The surface this antibody Fv covers on its target, a monooxygenase, centers on a short helical stretch where hydrophobic side chains sit among acidic ones. An adjoining loop adds a histidine and an aspartate, and a strand supplies an arginine. The structures, and the verdicts on whether binding rises, falls or holds, are all computed rather than measured.

Target sequence: MSSTEEQAFDYVGIALGRSVEGDALAEALAEGEGVELVPQASYWEVKARGRLRLDFEELSEATGLDVDSELIQVLMSTYYGRMVNTDEAILLFHDPLEAMEYM

Starting antibody: VH: QVQLQESGPGLVAPSQSLSITCTVSGFSLTSNWVNWVRQPPGKGLEWLGMILSKGQTYYNSALKSRLSISKDNSKSQVFLKMNSLHTDDTARYYCARYDDSTLDYWGQGTTLTVSS VL: DIVLTQSPASLSASVGETVTITCRASGNLDNLVAWYQQKQGKSPQLLVYSTSLLADGVPSRFSGSGSGTQYSLKINSLQPEDFGSYYCQHPSDGSLTFGGGTKLEIK

Computed backbone of the complex, before any changes:
């Protein structure tokens, strides 16, 4: 049994490649309430229960980078959850109804 | 502290329209969602529709042509309208708050009887 | 649209018994099954959310589990206050779906 089949929680997440920028984004996101950072062999898994917000302004301030959707997409190898792109953030939702608010 | 309360006409004739009001307290309609659910006597729960924080609405596809949900954020009220009533619409009508992918708080419900 | 089929439709059991109610989906779900208890003449009340998490104040004798298309509510050591109807529910794109319900009666 996997040590992390933990109570069937509804996580969403992204995989960020290891790099100066990827590490900085992963660390900045891990400061968020309820955000978990899981090291993997070649990437960081950044996950949260239910929803995850990748706020461009907040991440830019925290990392010193010019964070936008294009930068995140370059660094992200995959994700799980329903992704919504807005002018201000990338959002991930586990509940399809929560994503509908932004569609 | 969170409360929802339905009020409606009780008895309505067939072919007429229903209007039910859900008055909420303890939360804001600008940041929360409200759903309508009905239950015919002795039967199960049937989802009717919802209204989201920004006012978008979604409906049970079988009933969509007869339903309209709206709200007044400043009065903390959500409205359900249903047209072309039949006796099969006799049920207890509930409003409920959507949170954490569930309906966590329910009103007490109001009974609608459709009868000539 | 996803259909939720509950079984059994009704069930008789004695105080102290353990019962299991199932909810089967017509397609894979996102592990967001909720369970509600409805006592006669009352509004439904949330018991379980996110498939396995207990709502506040719900006794630990209730447990939820499942994945994919099969979900269950288990009630250990039934108490007199546990008799009533139980419903599963899951959100979909633009809708909510309820199971048909299970009536739990005292034997």
């Amino acid at each position: 049994m996997s040590s992390t089949e933990e109570q069937a929680f509804d996580y969403v997440g992204i995989a960020l490649g290891r790099s100066v920028e990827g590490d900085a984004l992963a660390e900045a996101l891990a400061e968020g309430e309820g955000v978990e950072l899981v090291p993997q062999a070649s990437y960081w898994e950044v996950k949260a229960r239910g929803r995850l917000r990748l706020d461009f302004e907040e991440l830019s301030e925290a990392t010193g980078l010019d964070v936008d959707s294009e930068l995140i997409q370059v660094l992200m190898s995959t994700y799980y959850g329903r992704m919504v792109n807005t002018d201000e953030a990338i959002l991930l939702f586990h509940d399809p109804l929560e994503a509908m608010e932004y569609m | 502290q969170v409360q929802l309360q339905e009020s409606g006409p009780g008895l309505v004739a067939p072919s007429q329209s229903l209007s039910i009001t859900c008055t909420v307290s303890g939360f804001s309609l600008t940041s929360n969602w409200v759903n309508w659910v009905r239950q015919p006597p002795g039967k199960g729960l049937e989802w009717l529709g919802m209204i989201l924080s920004k006012g978008q609405t979604y409906y049970n596809s079988a009933l969509k042509s007869r339903l309209s949900i709206s709200k007044d954020n400043s009065k903390s009220q959500v409205f359900l309208k249903m047209n072309s009533l039949h006796t099969d619409d006799t049920a207890r009508y509930y409003c409920a708050r959507y949170d954490d992918s569930t309906l966590d708080y329910w009103g007490q419900g109001t009974t609608l009887t459709v009868s000539s | 649209d996803i259909v939720l089929t509950q079984s059994p439709a009704s069930l008789s059991a004695s105080v102290g018994e353990t019962v299991t109610i199932t909810c089967r989906a017509s397609g894979n779900l996102d592990n967001l099954v909720a369970w509600y208890q409805q006592k006669q003449g009352k509004s439904p009340q949330l018991l379980v959310y996110s498939t396995s998490l207990l709502a506040d104040g719900v006794p630990s004798r209730f447990s939820g589990s499942g994945s994919g298309t099969q979900y269950s509510l288990k009630i250990n050591s039934l108490q007199p206050e546990d008799f009533g109807s139980y419903y599963c529910q899951h959100p979909s794109d633009g809708s909510l779906t309820f199971g048909g319900g299970t009536k739990l009666e005292i034997k």

Numbering is sequential along each chain; antibody residues carry VH or VL, and unprefixed residues belong to the target. At the start, Leu97 is surrounded by VH Trp33, VH Met50, VH Tyr98, VL Pro91 and VL Leu96. VH also hydrogen-bonds to Asp95 and Glu101 and covers Met100, while VL engages Arg82 and His94.

If the antibody undergoes VH W33K + VH D100Y + VL D30E, its complex with the target is predicted to form more readily. In CDR-H1, lysine gives up tryptophan's contact with Glu98 but still touches Leu97, and a salt bridge replaces the hydrogen bond to Glu101. In CDR-H3, tyrosine reaches Gly50 and Asp95, where aspartate had no lasting partner. In CDR-L1, glutamate preserves the salt bridge to Arg82. The changes cannot be credited separately, and together they become the running best.

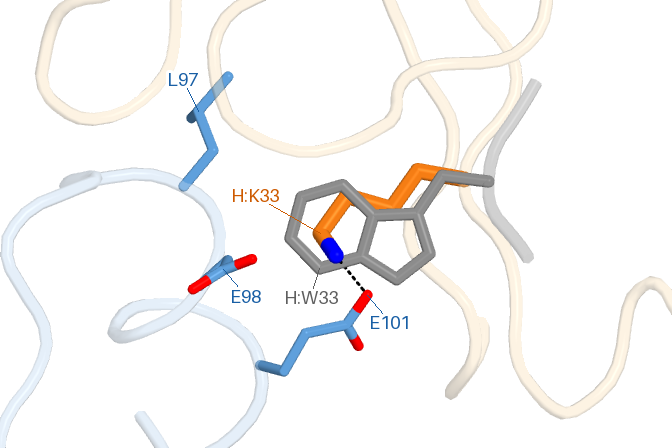
VH W33K beside Leu97, Glu98 and Glu101, with the old side chain gray, the new one orange and target residues blue. In every panel, a dashed line is a polar contact in that particular model; some don't hold up in repeat predictions, and the text doesn't count them.

In simulations, the VH K33Y + VH Y58L + VL L32T variant is predicted to bind far less favorably than the running best. No reliable structure emerges to show why. The variant removes the charge paired with Glu101, the ring against Met100 and the leucine against His94, and any of these losses could matter.

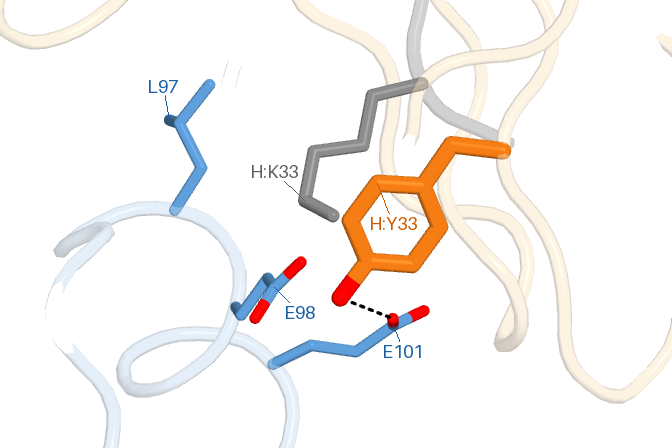
VH K33Y with target Leu97, Glu98 and Glu101.

If VL P91V is introduced, the computed verdict is improvement. Like the proline before it, this CDR-L3 valine rests against Pro96 and Leu97, and VL Leu32 now reaches Pro96 too. A branched hydrocarbon on a less constrained backbone may fit this nonpolar patch better. The valine is kept.

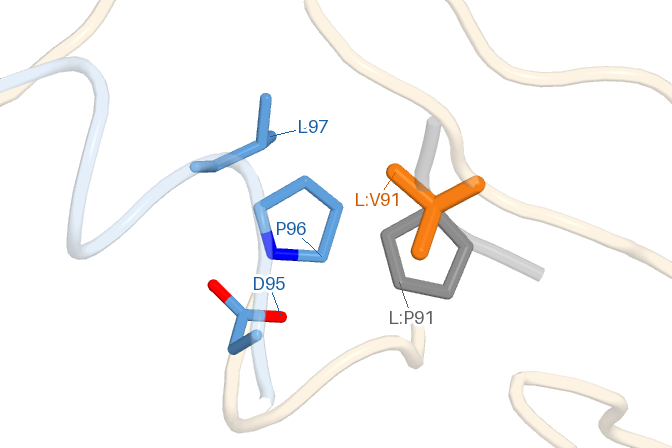
VL P91V with target Asp95, Pro96 and Leu97.

The predicted verdict on VH Y58V + VL L53W + VL S92F is greatly reduced binding. Previously, VH Tyr58 covered Met100, VL Leu53 met Phe9, and VL Ser92 grazed Pro96 and Leu97. The variant cannot be placed with confidence, so lost packing in VH and crowding by the larger rings in VL are only possibilities.

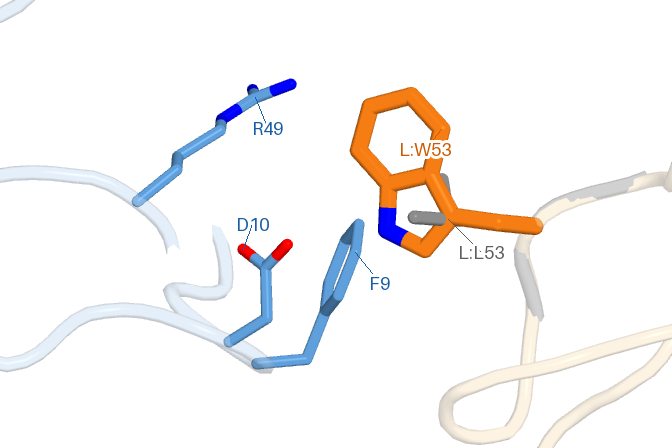
VL L53W laid onto the earlier design's pose, with target Phe9, Asp10 and Arg49.

With VH L52F + VL L32F + VL S52G, the modelled association seems to hold. The CDR-H2 phenylalanine adds Leu97 to leucine's contacts with Met100 and Glu101, while the two VL positions keep their partners. Elsewhere, a hydrogen bond to His94 appears and backbone bonds from VH to Glu101 and Asp95 drop out. Gains and losses may cancel, and the running best stands.

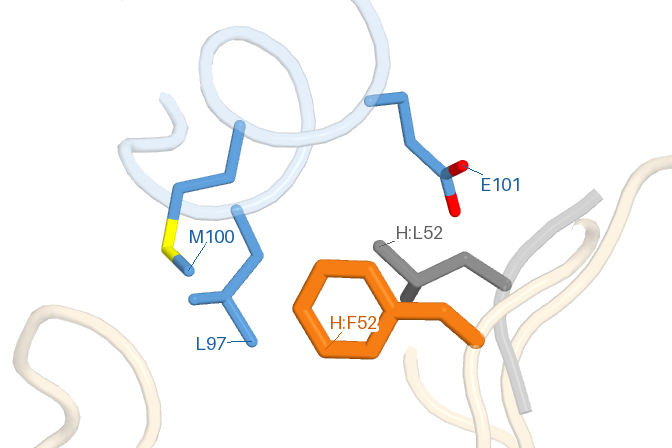
VH L52F with target Leu97, Met100 and Glu101.

If the antibody undergoes VH S101T, the complex is expected to form more readily. Threonine keeps this CDR-H3 position's backbone hydrogen bond to Asp95 and also presses against that residue, plausibly through its extra methyl group. VL Ser50 gains a hydrogen bond to His94. The change is carried forward.

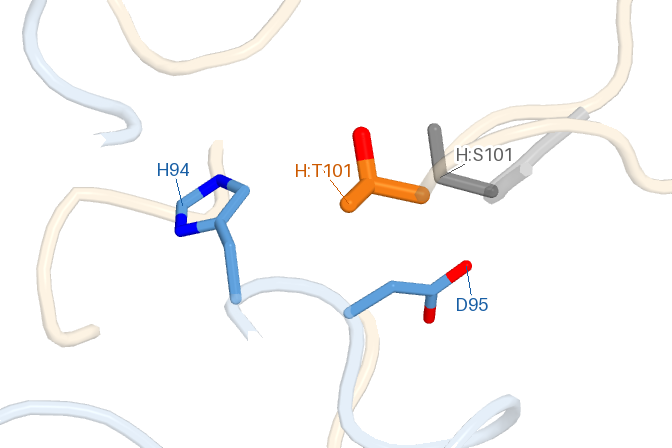
VH S101T with target His94 and Asp95.

In simulations, the VH Y98K variant is computed to bind far less favorably than the running best. This CDR-H3 tyrosine hydrogen-bonds to Asp95 while lying against both Asp95 and Leu97. Lysine could in principle pair with the aspartate, but it yields no dependable pose, suggesting that charge cannot replace the ring and its hydroxyl.

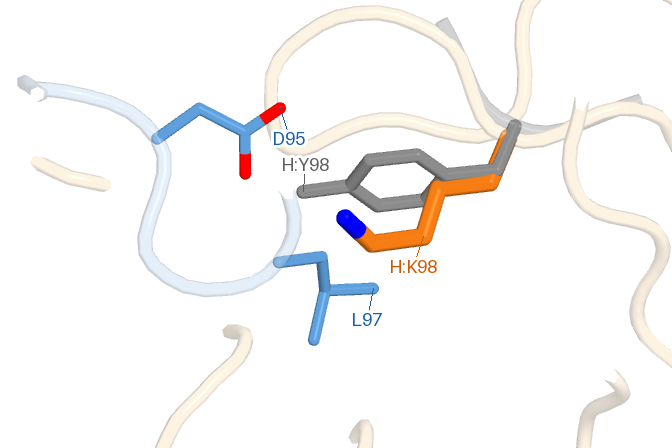
VH Y98K laid onto the earlier design's pose, with target Asp95 and Leu97.

If VH L52G + VH Y98F + VL S50G is introduced, the computed verdict is severe impairment. The glycines remove side chains that met Met100, Glu101 and His94, and phenylalanine lacks the hydroxyl for bonding to Asp95. With simultaneous changes and no trustworthy structure, the hydroxyl alone cannot be blamed.

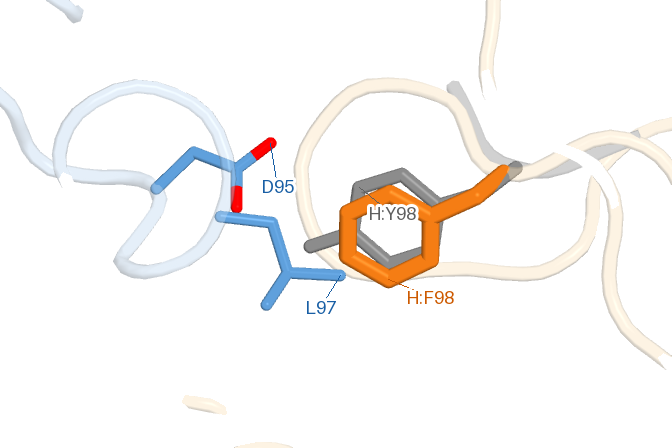
VH Y98F laid onto the earlier design's pose, with target Asp95 and Leu97.

The predicted verdict on VH Y98H is greatly reduced binding. Histidine is aromatic and can hydrogen-bond, but it is shorter and more polar than tyrosine. It may be unable to span Leu97 and Asp95, although its placement is too uncertain to tell.

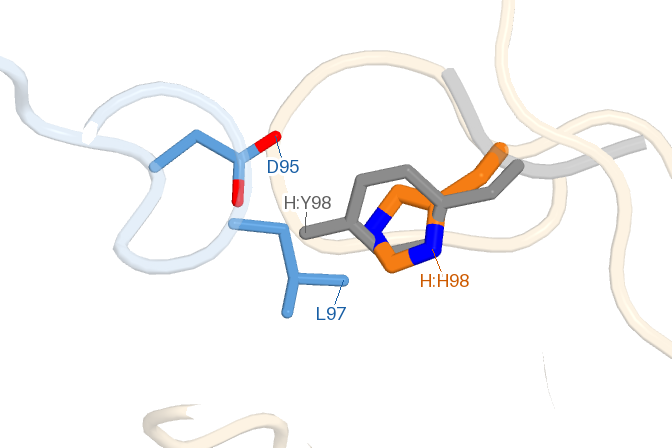
VH Y98H with target Asp95 and Leu97.

With VL Y49H, the modelled association seems to hold. Neither side chain at this framework position stays in contact with the target, which fits the neutral result. The tyrosine remains.

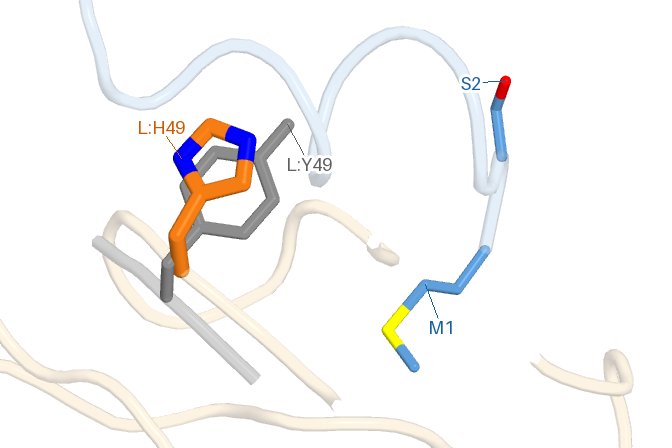
VL Y49H with target Met1 and Ser2.

If the antibody undergoes VH D99E + VL T51V + VL S52A, the complex is predicted to form more readily. Both CDR-L2 positions lie against Phe9 before and after, and nonpolar side chains plausibly suit its ring better than hydroxyls do. VH Glu99, like the aspartate it replaces, has no steady target partner. Nearby, VL Asn31 gains a hydrogen bond to the Phe9 backbone and VH Tyr100 settles against Asp95, while VL Ser50 loses its bond to His94 and VL Asp93 leaves Met100. All three changes join the running best, their separate effects unknown.

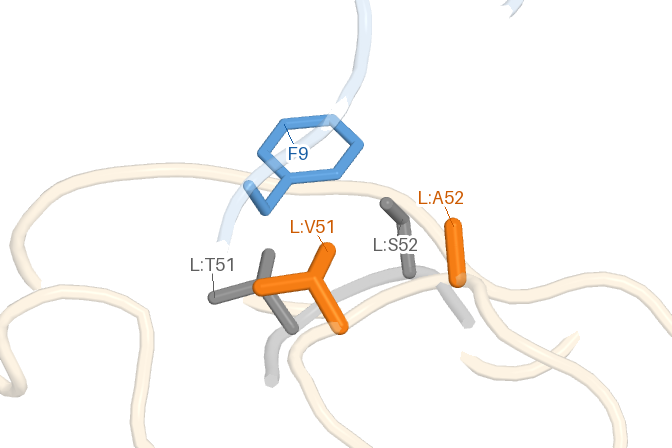
VL T51V + VL S52A with target Phe9.

In simulations, the VL S50K variant is predicted to bind less favorably than the running best. Serine only brushed Phe9, Asp10 and His94, whereas lysine forms a salt bridge with Asp10. However, VH Tyr100 loses its own hydrogen bond and packing with Asp10, and VH Lys54 loses a bond to the Glu101 backbone. The new charge pair appears to displace more useful contacts.

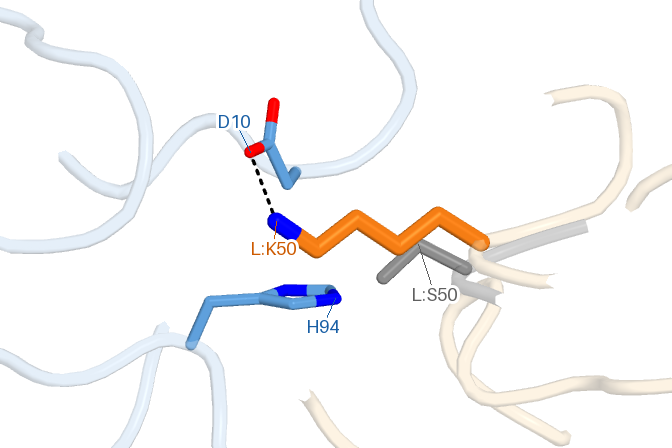
VL S50K with target Asp10 and His94.

If VH L52A + VH Y98D + VL L32Y is introduced, the computed verdict is severe impairment. No convincing pose is found. Aspartate would put a negative charge near Asp95 in place of a hydrogen-bonding ring, alanine would offer less surface to Met100 and Glu101, and the VL tyrosine might crowd His94 and Pro96.

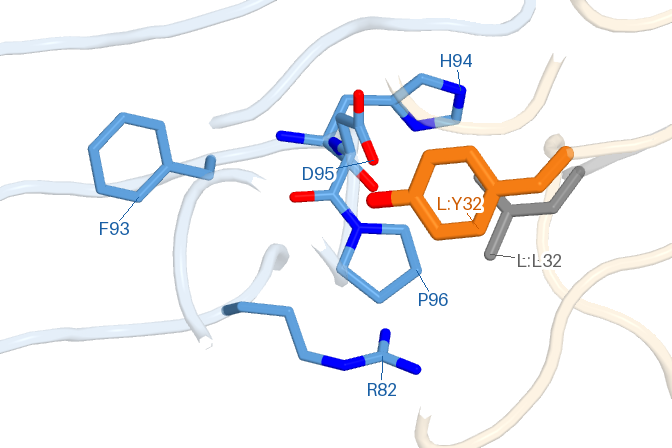
VL L32Y laid onto the earlier design's pose, with target Arg82, Phe93, His94, Asp95 and Pro96.

The predicted verdict on VH Y98T is greatly reduced binding. Threonine loses both the hydrogen bond and the packing with Asp95, and it only skims Leu97. A hydroxyl on so short a side chain apparently cannot do tyrosine's work.

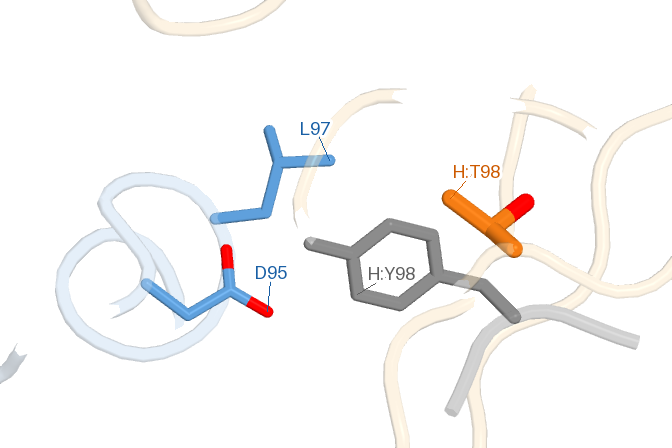
VH Y98T with target Asp95 and Leu97.

With VL N31P, the modelled association seems to deteriorate. This CDR-L1 asparagine lay against Phe9 and bonded to its backbone, whereas proline cannot donate a hydrogen bond and merely grazes His94. VH Tyr100 also slips off Asp95. Renewed contacts from VL Ser50 to His94 and from VL Asp93 to Met100 do not appear to compensate.

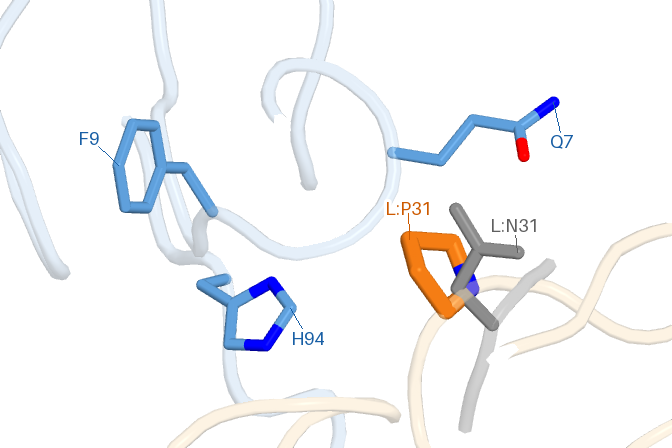
VL N31P with target Gln7, Phe9 and His94.

If the antibody undergoes VL S50N, the complex is expected to form about as readily. Asparagine hydrogen-bonds to His94, which serine hardly reached. Such a bond may only repay the cost of shedding water, and the serine stays.

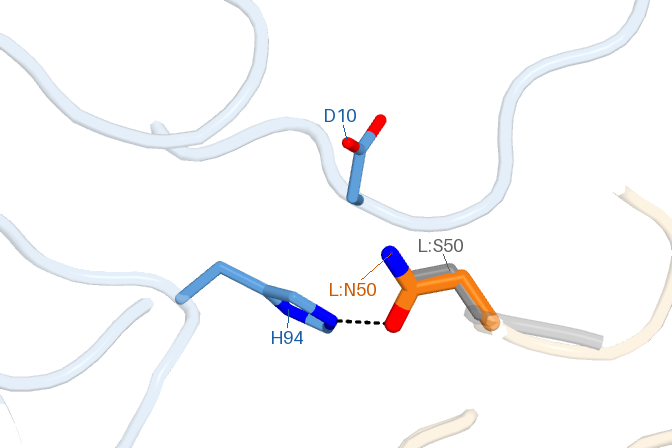
VL S50N with target Asp10 and His94.

In simulations, the VH S53G + VH Y98K + VL L32I variant is predicted to bind far less favorably than the running best. Its pose is unresolved. Glycine removes a hydroxyl that bonded to Glu101, and isoleucine reshapes the side chain facing His94 and Pro96. The lysine could suffice to explain the result, since it causes a large predicted loss alone.

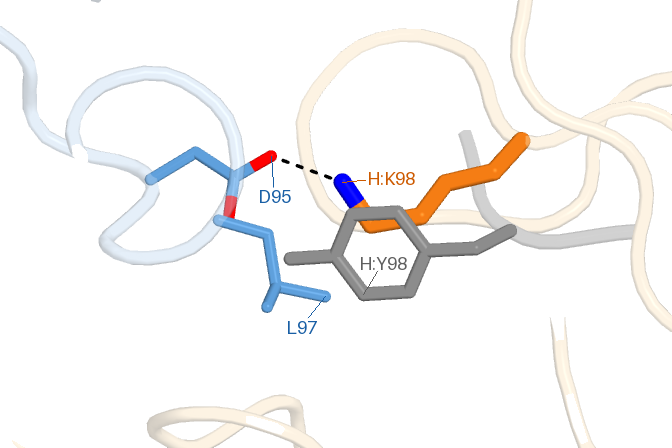
VH Y98K with target Asp95 and Leu97.

The best design overall carries VH W33K + D99E + D100Y + S101T and VL D30E + T51V + S52A + P91V. It is predicted to bind far better than the start, with a confidently modelled interface.

Final antibody: VH: QVQLQESGPGLVAPSQSLSITCTVSGFSLTSNKVNWVRQPPGKGLEWLGMILSKGQTYYNSALKSRLSISKDNSKSQVFLKMNSLHTDDTARYYCARYEYTTLDYWGQGTTLTVSS VL: DIVLTQSPASLSASVGETVTITCRASGNLENLVAWYQQKQGKSPQLLVYSVALLADGVPSRFSGSGSGTQYSLKINSLQPEDFGSYYCQHVSDGSLTFGGGTKLEIK

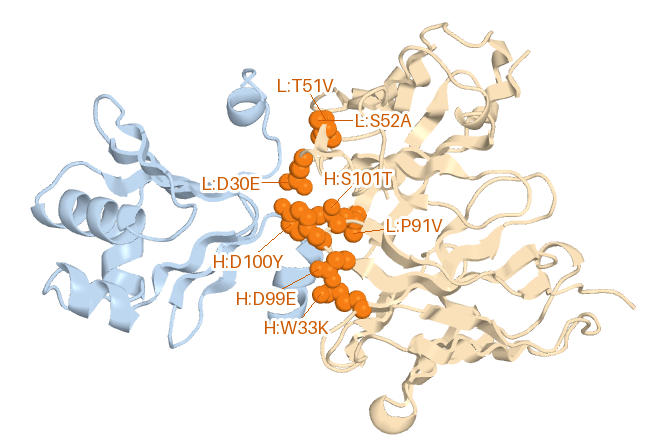
The whole final complex, with the target pale blue, the antibody pale orange and side chains that differ from the start as orange spheres.

Against this target, the predictions favor nonpolar cover for the helix: VH Met50 and VL Val91 on Leu97, VL Leu32 on Pro96, and VH Leu52 and VH Tyr58 on Met100. The clearest preference is for VH Tyr98, which joins packing on Leu97 to a hydrogen bond with Asp95, supported by VH Tyr100 and VH Thr101. Around this core, the favored design meets Glu101 with the positive VH Lys33 and hydrogen bonds from VH Ser53 and VH Lys54, and meets Arg82 with the acidic VL Glu30 and VL Asp93. At Phe9, it offers small nonpolar side chains, VL Val51 and VL Ala52, and a backbone partner in VL Asn31.

The predictions argue against replacing VH Tyr98, putting proline at VL position 31, or adding a lysine at VL position 50 that competes for Asp10. Shrinking VH Leu52 or VH Tyr58 also looks risky, though both were tried only alongside other changes.